# Reshaping a minibinder for the bS18 alanine N-acetyltransferase

Target sequence: METQHDHSQHLCVVSSPLMLRPMTENDLGTVIEIEHAAYPFPWTMGMFRDCLRIGYCCRVLEESKRGGDLVGYGIISIGGGEAQLLNLCIRKERRNQGIARRLLADLIDTAKERDADSMFLEVRPSNHAARELYQHMGFNEVGIRPAYYPVKKGGKKGSEDALILALAL

Starting binder: SALEEAVRAYRAYRDDPGDEEIAEEFDRARLRAFEETREELRRLGLDPDKYLPAPIFISRLIWRLAN

This is the structural model for those sequences.
């Protein structure tokens, strides 16, 4: 027997469809807010701006209504038959909903359309959620960069290796 | 060297990423390091577009040297 219990009518929002579109300069304020909330060692505003100006594939995923609230973003470089996933980030509140996979699939399709033979990425060994996503998408470990990522541990400096993953396209 | 300057600027940024002036200094130092490193690659007979095609890639070297 069903029991209806609704205590959050103003919070009971039907998810808007998500729209994938090119990132623009106007997005950077929100992008940097998401970046700083997501990472202890975020990219600078200048790093995002550089990617836009050089013409890399920079995509945002947004709610299709309500002024296009950003849910996430992704950046790839493509050149010399290779693509590199440089950044892939989903707002904390929207993780574990298949959104990163959707965004990554679009970036992979773009790399294929631009004749890349492979896509590479670097990831912390400790980032288990990201590694699971990449493994599911068919990425394989092909190398390691020793002591690549900084780590904050009670004010002490430290580092973590980077795993290098590759996907044949 | 510009790369040494960029490493020092990155360390300041790493310690205080919310400071806009520190972030802008790191961005300037990063771009100077990018240009200087591309010139060095050319001097060594290497194709800079293959090894350092855009400013974002100098960040990987800076991170390695800073850590």
């Amino acid at each position: 027997m069903e029991t209806q219990h609704d205590h959050s009518q103003h919070l009971c929002v039907v998810s808007s469809p998500l729209m994938l579109r090119p990132m623009t300069e106007n997005d950077l304020g929100t992008v940097i807010e998401i970046e700083h909330a997501a990472y202890p060692f975020p990219w600078t505003m200048g790093m995002f701006r550089d990617c836009l100006r050089i013409g890399y594939c920079c995509r945002v995923l947004e709610e299709s209504k309500r002024g296009g609230d950003l849910v996430g973003y992704g950046i790839i470089s493509i050149g010399g038959g290779e693509a590199q996933l440089l950044n892939l980030c989903i707002r904390k509140e929207r993780r574990n909903q298949g959104i990163a996979r959707r965004l990554l699939a679009d970036l992979i399709d773009t790399a294929k359309e631009r004749d890349a033979d492979s896509m590479f990425l670097e990831v912390r060994p400790s980032n288990h959620a990201a590694r699971e996503l990449y493994q599911h998408m068919g990425f394989n470990e092909v190398g390691i960069r020793p002591a690549y990522y900084p780590v904050k541990k009670g004010g002490k400096k430290g580092s973590e290796d980077a795993l290098i993953l590759a996907l044949a396209l | 060297s510009a790369l040494e300057e960029a490493v020092r600027a990155y360390r300041a940024y790493r310690d205080d990423p919310g400071d806009e002036e520190i972030a802008e200094e790191f961005d300037r130092a990063r771009l100077r390091a990018f240009e200087e490193t591309r010139e060095e690659l050319r001097r060594l007979g290497l194709d800079p577009d293959k090894y350092l095609p855009a400013p974002i890639f100098i960040s990987r070297l800076i991170w390695r040297l800073a850590n």

The target is [ribosomal protein bS18]-alanine N-acetyltransferase from Gammaproteobacteria. The 67-residue binder has three helices. The first two mainly meet a target loop and helix running from Phe41 to Asp50, while the third reaches across to target strands bearing Gln84, Leu86, Glu122 and Tyr148.

All structures and changes in binding here come from computation, not measurement. Each design adds binder mutations to the working design, meaning the best one so far.

## 1. What do Pro17 to Asp, Phe57 to Leu and Arg60 to Lys do?

Predicted binding is reduced. Asp17 gives up proline's contact with target Pro42, and Leu57 only grazes target Tyr56, losing Leu86. Lys60 keeps the salt bridge to target Glu122 but lacks arginine's hydrogen bond to Gln84 and packing against Tyr148. Any of these losses could contribute.

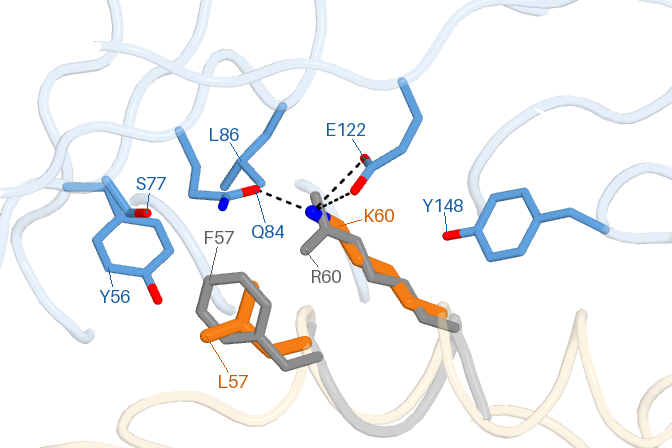
Arg60 to Lys and Phe57 to Leu, with old side chains gray, new ones orange, and target residues including Tyr56, Gln84 and Glu122 blue. Here and below, any dashes link polar atoms that lie close in one sampled model; only those that persist from model to model count as bonds in the text.

## 2. How do Asp27 to Leu, Arg30 to Asn and Ile56 to Phe fare?

They are expected to hurt badly, and the binder cannot be reliably placed. Asp27 normally hydrogen-bonds to target Thr44 and Gly46, Arg30 pairs with target Asp50, and Ile56 nestles against target Trp43, Met47 and Cys51. Lost polar bonds or crowding by the ring may be responsible.

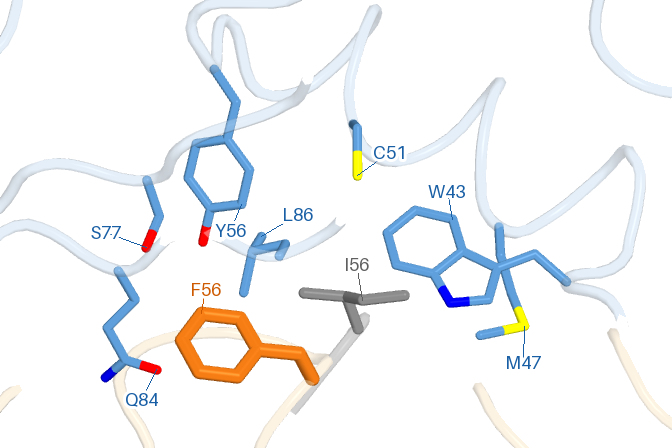
Ile56 to Phe, laid onto the earlier pose beside target Trp43, Met47 and Cys51.

## 3. What follows from Tyr10 to Phe, Tyr13 to His and Phe26 to Met?

Predicted binding is greatly reduced, with no trustworthy structure. In the working design, Tyr10 is peripheral, Tyr13 hydrogen-bonds to the backbone of target Pro42, and Phe26 rests on target Thr44. Histidine may be too short to make tyrosine's bond.

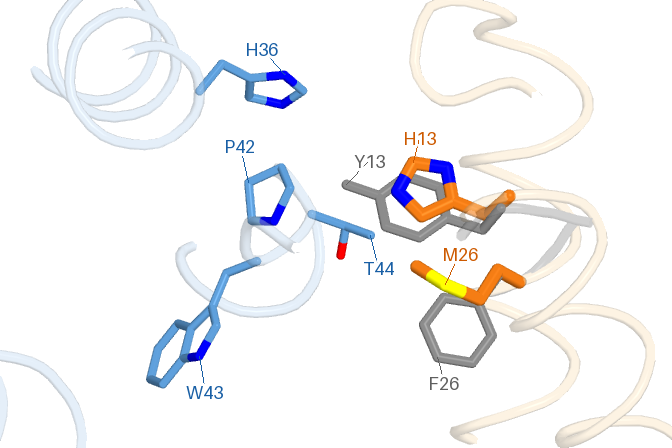
Tyr13 to His and Phe26 to Met, overlaid on the earlier pose near target Pro42 and Thr44.

## 4. What about Arg14 to Lys, Ala54 to Val and Phe57 to Met?

These sharply reduce predicted binding and leave the arrangement uncertain. Arg14 ordinarily lies against target Phe41 and Pro150, while Ala54 and Phe57 share target Tyr56. The mutations preserve charge and broad chemical character, suggesting that shape matters.

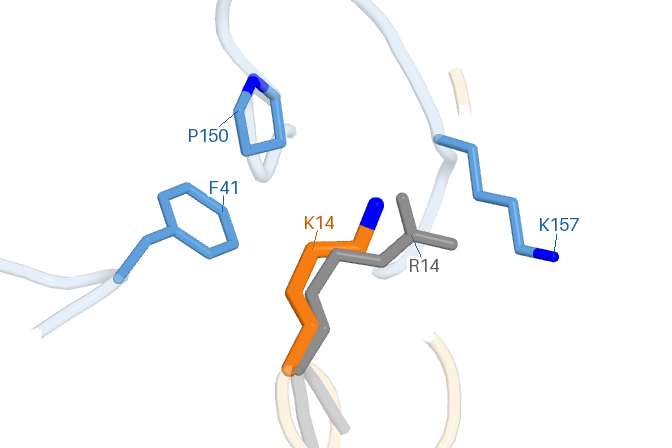
Arg14 to Lys, placed on the earlier pose by target Phe41, Pro150 and Lys157.

## 5. What does Ala54 to Gly do?

Predicted binding is improved, and this becomes the working design. The residue, in the loop before helix 3, goes from packing against target Tyr56 to brushing it and Ile54. Elsewhere, binder Asp15 gains a salt bridge to target Lys157. Glycine's flexible backbone may let the helices settle more favorably.

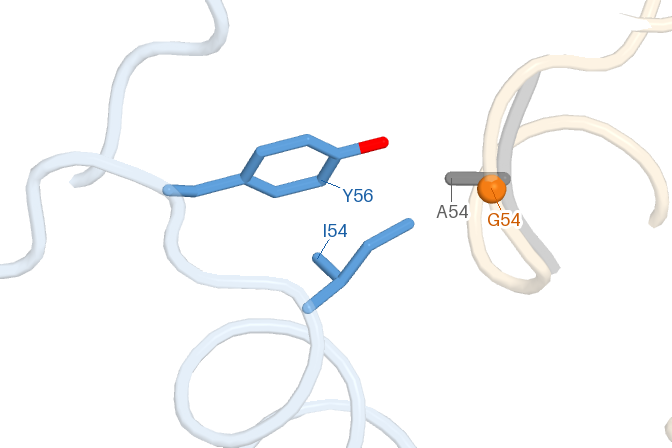
Ala54 to Gly beside target Ile54 and Tyr56.

## 6. How does Ser59 to Phe fare?

It is expected to hurt. The ring on helix 3 packs against target Met47, which serine scarcely reaches. However, binder Asp15, Pro17 and Asn67 lose their respective salt bridge, packing and hydrogen bond to the target. The added bulk may shift the binder, trading distant contacts for a local one.

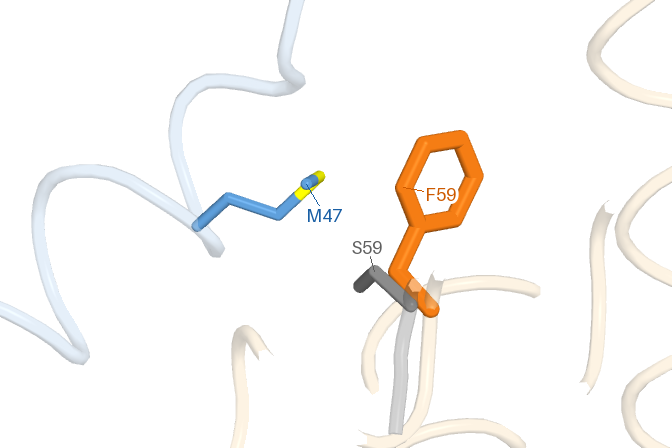
Ser59 to Phe next to target Met47.

## 7. What comes of Phe26 to Tyr, Ser59 to Met and Asn67 to Tyr?

Together they reduce predicted binding. Tyr26 stays on target Thr44, and Met59 gains packing against target Trp43 and Met47. Tyr67, at the binder's end, loses asparagine's hydrogen bond to the backbone of target Tyr148, and binder Pro17 leaves target Pro42. The extra packing apparently fails to compensate.

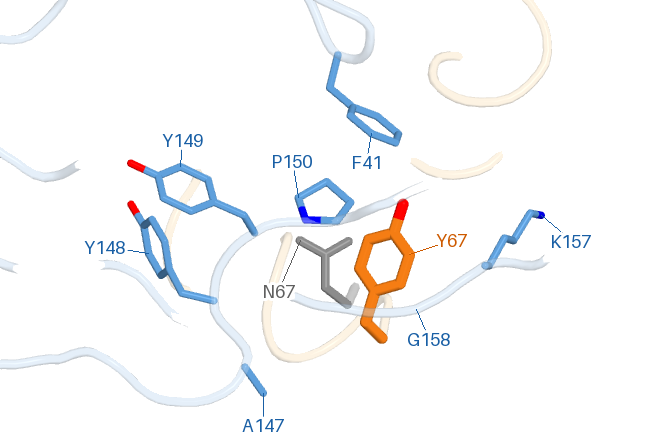
Asn67 to Tyr near target Tyr148, Tyr149 and Pro150.

## 8. What happens with Tyr10 to Trp, Arg14 to His and Asp27 to Glu?

Predicted binding is much reduced, and no dependable pose emerges. Glutamate keeps the charge of Asp27, but its extra length may disturb the hydrogen bonds to target Thr44 and Gly46. The two helix 1 mutations near target Pro150 could equally be responsible.

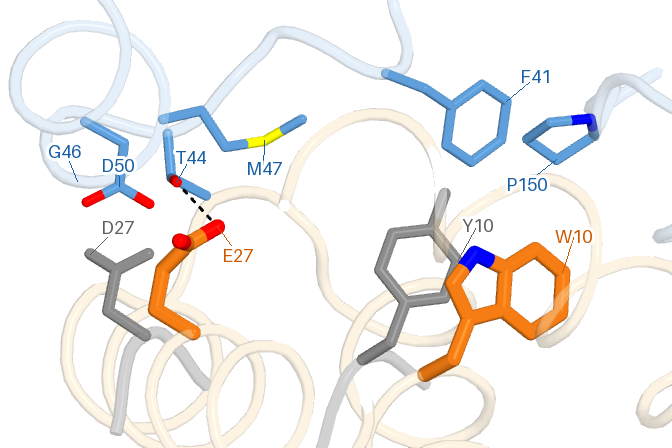
Asp27 to Glu and Tyr10 to Trp with target Phe41, Thr44, Gly46 and Pro150.

## 9. What is the effect of Arg14 to Asp, Phe26 to Asn and Pro53 to Val?

They are expected to hurt severely, and the binder's placement is unresolved. Short polar side chains probably cannot replace Arg14 against target Phe41 and Pro150, or Phe26 against target Thr44. Pro53 hardly meets the target but may shape the binder's loop.

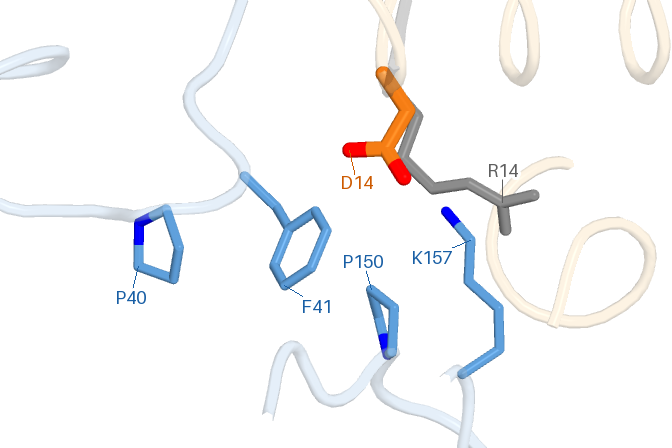
Arg14 to Asp, superimposed on the earlier pose near target Phe41 and Pro150.

## 10. What do Leu31 to Arg, Ser59 to Phe and Trp63 to Gln do?

They improve predicted binding, and all three are carried forward. On helix 2, Arg31 turns a glancing contact with target Asp50 into a salt bridge, despite the like charge of target Arg53 nearby. Phe59 packs against target Met47, while Gln63 exchanges tryptophan's contacts with target Met47 and Tyr148 for Pro150. Since Phe59 alone is unfavorable, removing tryptophan may make room for it, or the salt bridge may outweigh its cost.

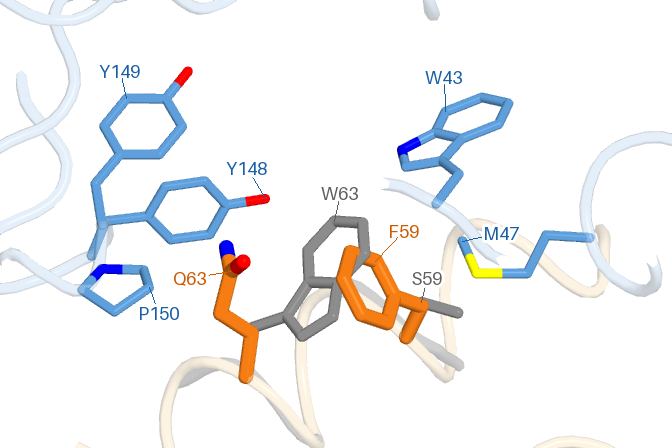
Trp63 to Gln and Ser59 to Phe with target Met47, Tyr148 and Pro150.

## 11. What about Pro55 to Lys?

Predicted binding is reduced. Both residues lie against target Asp50, and lysine forms no salt bridge, so the contacts do not explain the result. Proline's rigidity may suit the start of helix 3.

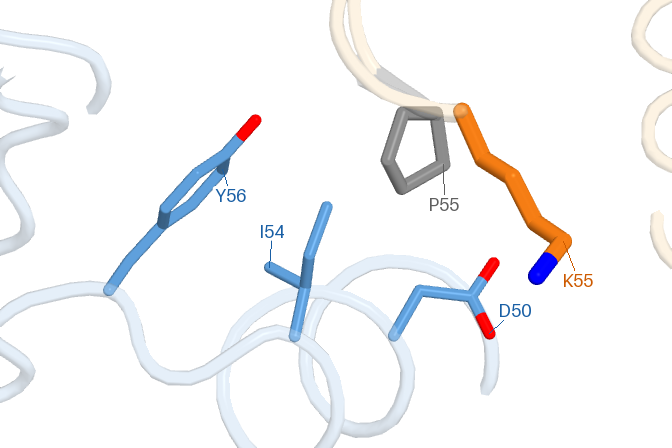
Pro55 to Lys beside target Asp50, Ile54 and Tyr56.

## 12. How does Phe59 to Tyr fare?

Predicted binding is essentially unchanged, so the working design keeps Phe59. Either ring rests on target Met47, and the added hydroxyl finds no hydrogen-bond partner on the target.

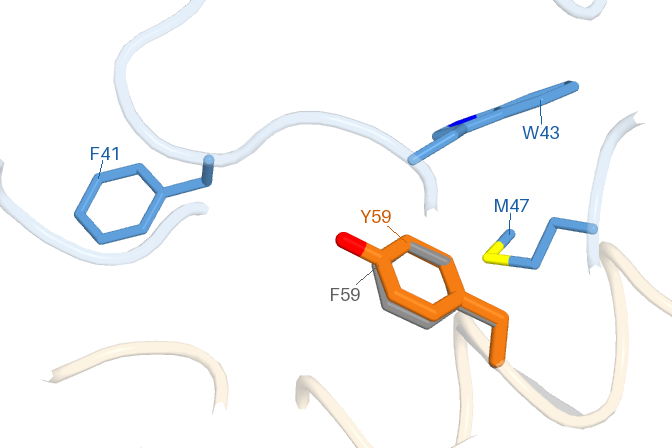
Phe59 to Tyr near target Phe41, Trp43 and Met47.

## 13. What follows from Tyr10 to His, Arg31 to Pro and Phe59 to Met?

The combination is expected to help and joins the working design. Neither His10 nor Pro31 steadily touches the target, so position 31 loses both its salt bridge to target Asp50 and its closeness to positive Arg53. Flexible Met59 keeps the contact with target Met47.

Elsewhere some packing is lost, but binder Phe57 regains target Leu86, Arg60 packs against target Arg145, and Arg64 hydrogen-bonds to the backbone of target Pro146. Helix 3 may sit better on the strands, though no single mutation can be credited.

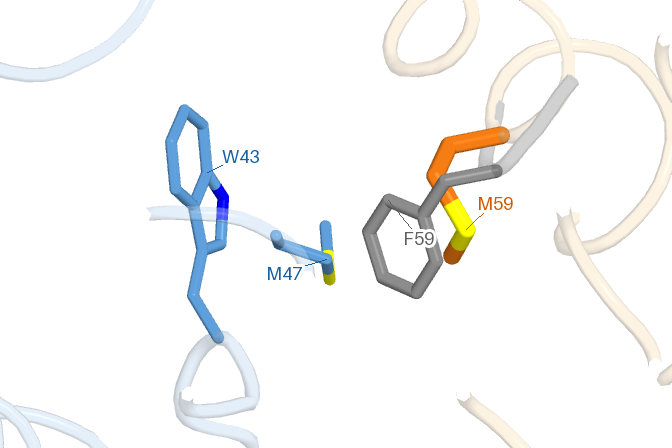
Phe59 to Met beside target Trp43 and Met47.

## 14. What comes of Ala23 to Glu, Met59 to Phe and Arg64 to Ala?

They reduce predicted binding. Glu23 adds a hydrogen bond to the backbone of target Met45, and Phe59 stays on target Met47. Ala64, however, loses arginine's bond to target Pro146 and its packing against Tyr148. That loss or the returning ring may outweigh the gain.

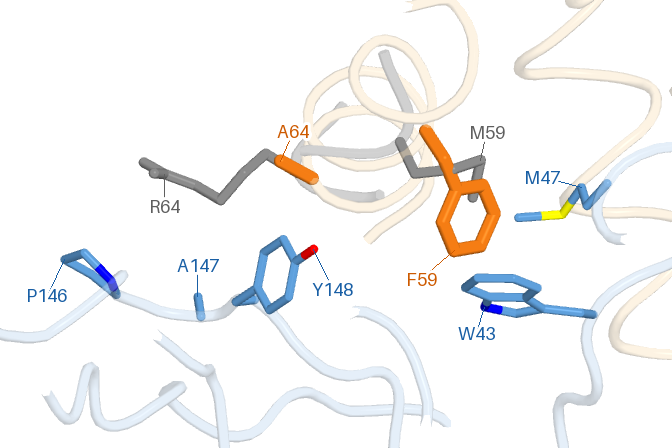
Met59 to Phe and Arg64 to Ala with target Met47, Pro146 and Tyr148.

## 15. What happens with Tyr13 to Phe, Phe26 to Met and Phe57 to Tyr?

Predicted binding is greatly reduced. Without a hydroxyl, Phe13 cannot hydrogen-bond to target Pro42. Met26 still meets target Thr44, while Tyr57 trades packing against target Ser77, Gln84 and Leu86 for a hydrogen bond to Ser77. A hydroxyl may be useful at position 13 yet awkward at 57.

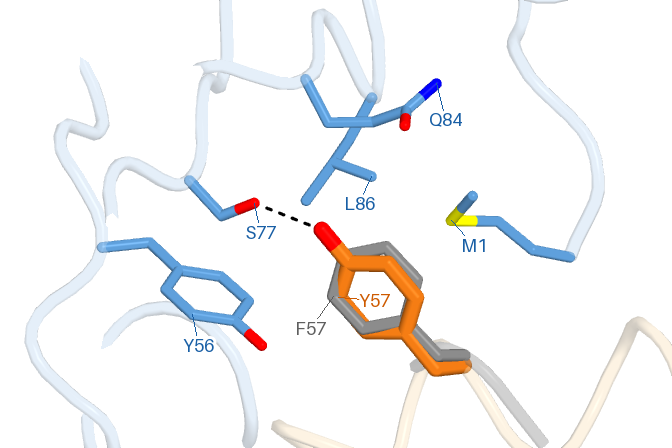
Phe57 to Tyr near target Ser77, Gln84 and Leu86.

## 16. What is the effect of Tyr13 to Phe, Met59 to Ser and Asn67 to His?

They are expected to hurt substantially, and the modelled complex is unreliable. The hydroxyl that bonds to target Pro42 is again absent, and serine offers target Met47 little surface. Histidine may also miss asparagine's backbone bonds to target Ala147 and Tyr148.

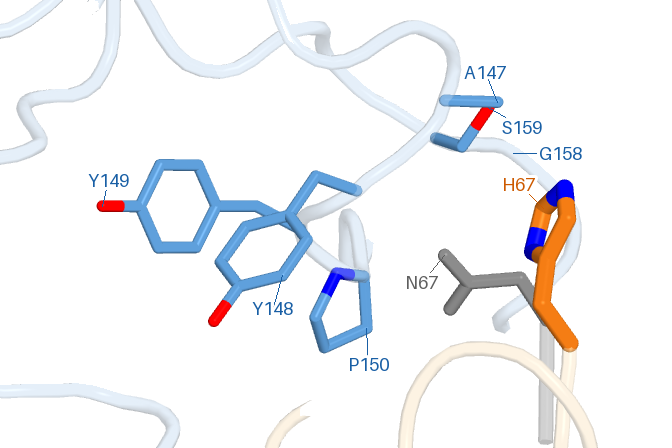
Asn67 to His beside target Ala147, Tyr148 and Ser159.

## 17. How do Arg14 to Leu, Phe26 to Tyr and Gln63 to His fare?

Predicted binding is sharply reduced. Leu14 retains target Phe41 and Pro150, and Tyr26 retains target Thr44. His63 still touches target Tyr148 but loses glutamine's bond to its backbone, and binder Arg64 lets go of target Pro146 and Tyr148. These lost backbone bonds are a plausible cause.

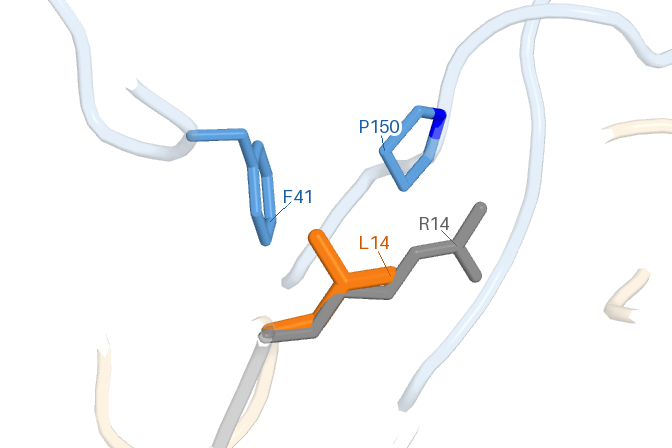
Arg14 to Leu with target Phe41 and Pro150.

## 18. What about Tyr13 to Arg, Asp15 to Arg and Arg30 to Met?

These strongly reduce predicted binding, leaving no credible pose. Asp15 ordinarily pairs with target Lys152 and Lys157, which would probably repel arginine. Neutral Met30 cannot form a salt bridge with target Asp50, and the tyrosine that holds target Pro42 is gone too.

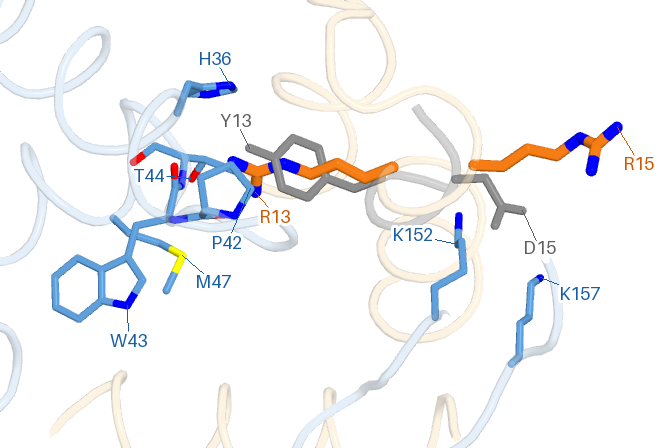
Tyr13 to Arg and Asp15 to Arg, laid onto the earlier pose near target Pro42, Lys152 and Lys157.

## 19. What do Tyr13 to Trp, Arg14 to Lys and Asp27 to Glu do?

They are expected to hurt greatly. Lys14 preserves packing against target Phe41 and Pro150, but Trp13 touches target Pro42 without hydrogen-bonding to it. Glu27 keeps the bond to target Thr44 and loses the one to Gly46. Similar side chains seem unable to reproduce the geometry of these backbone bonds.

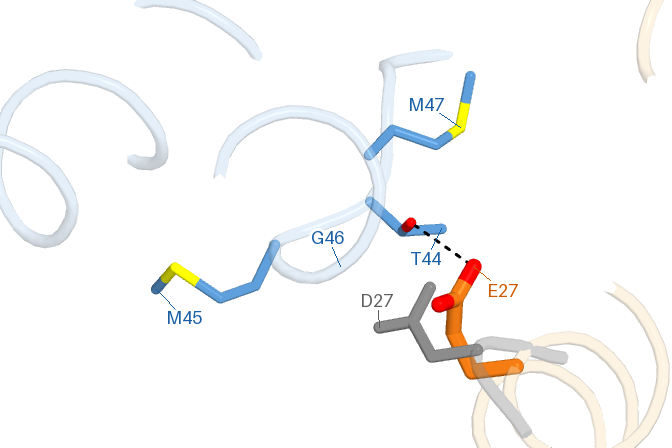
Asp27 to Glu beside target Thr44 and Gly46.

## Which design comes out best?

Design 13 is best overall, with predicted binding greatly improved over the start. It carries Tyr10 to His, Leu31 to Pro, Ala54 to Gly, Ser59 to Met and Trp63 to Gln.

Final binder: SALEEAVRAHRAYRDDPGDEEIAEEFDRARPRAFEETREELRRLGLDPDKYLPGPIFIMRLIQRLAN

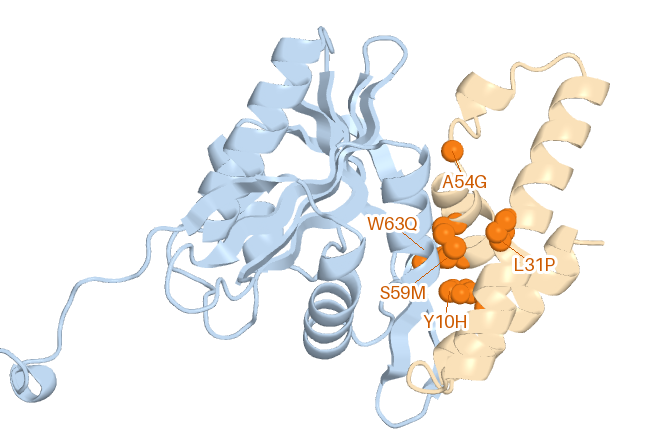
The final complex, with the target pale blue, the binder pale orange and side chains that differ from the start as orange spheres.

## What does this target want from a binder?

Along the target's Phe41 to Asp50 stretch, the predictions favor precisely placed hydrogen bonds: binder Tyr13 to the Pro42 backbone, and the short binder Asp27 to Thr44 and Gly46. Binder Arg14, Pro17 and Phe26 supply the surrounding packing. Charges are complementary, with Arg30 facing target Asp50 and Asp15 facing target Lys152 and Lys157.

For helix 3, they favor a Gly54 and Pro55 entry, then nonpolar Ile56, Phe57 and Met59 over target Trp43, Met47 and Leu86. Beyond these the preference turns polar: Arg60 engages target Gln84 and Glu122, while Gln63, Arg64 and Asn67 bond to the target backbone from Pro146 to Tyr148.

The predictions argue against giving up those backbone bonds for extra packing, removing the charges at binder positions 15 and 30, or adding a ring at 59 while Trp63 remains. Even conservative replacements at 13, 14, 26 and 27 appear only in poorer designs, though always alongside other mutations, so their individual effects remain inferred.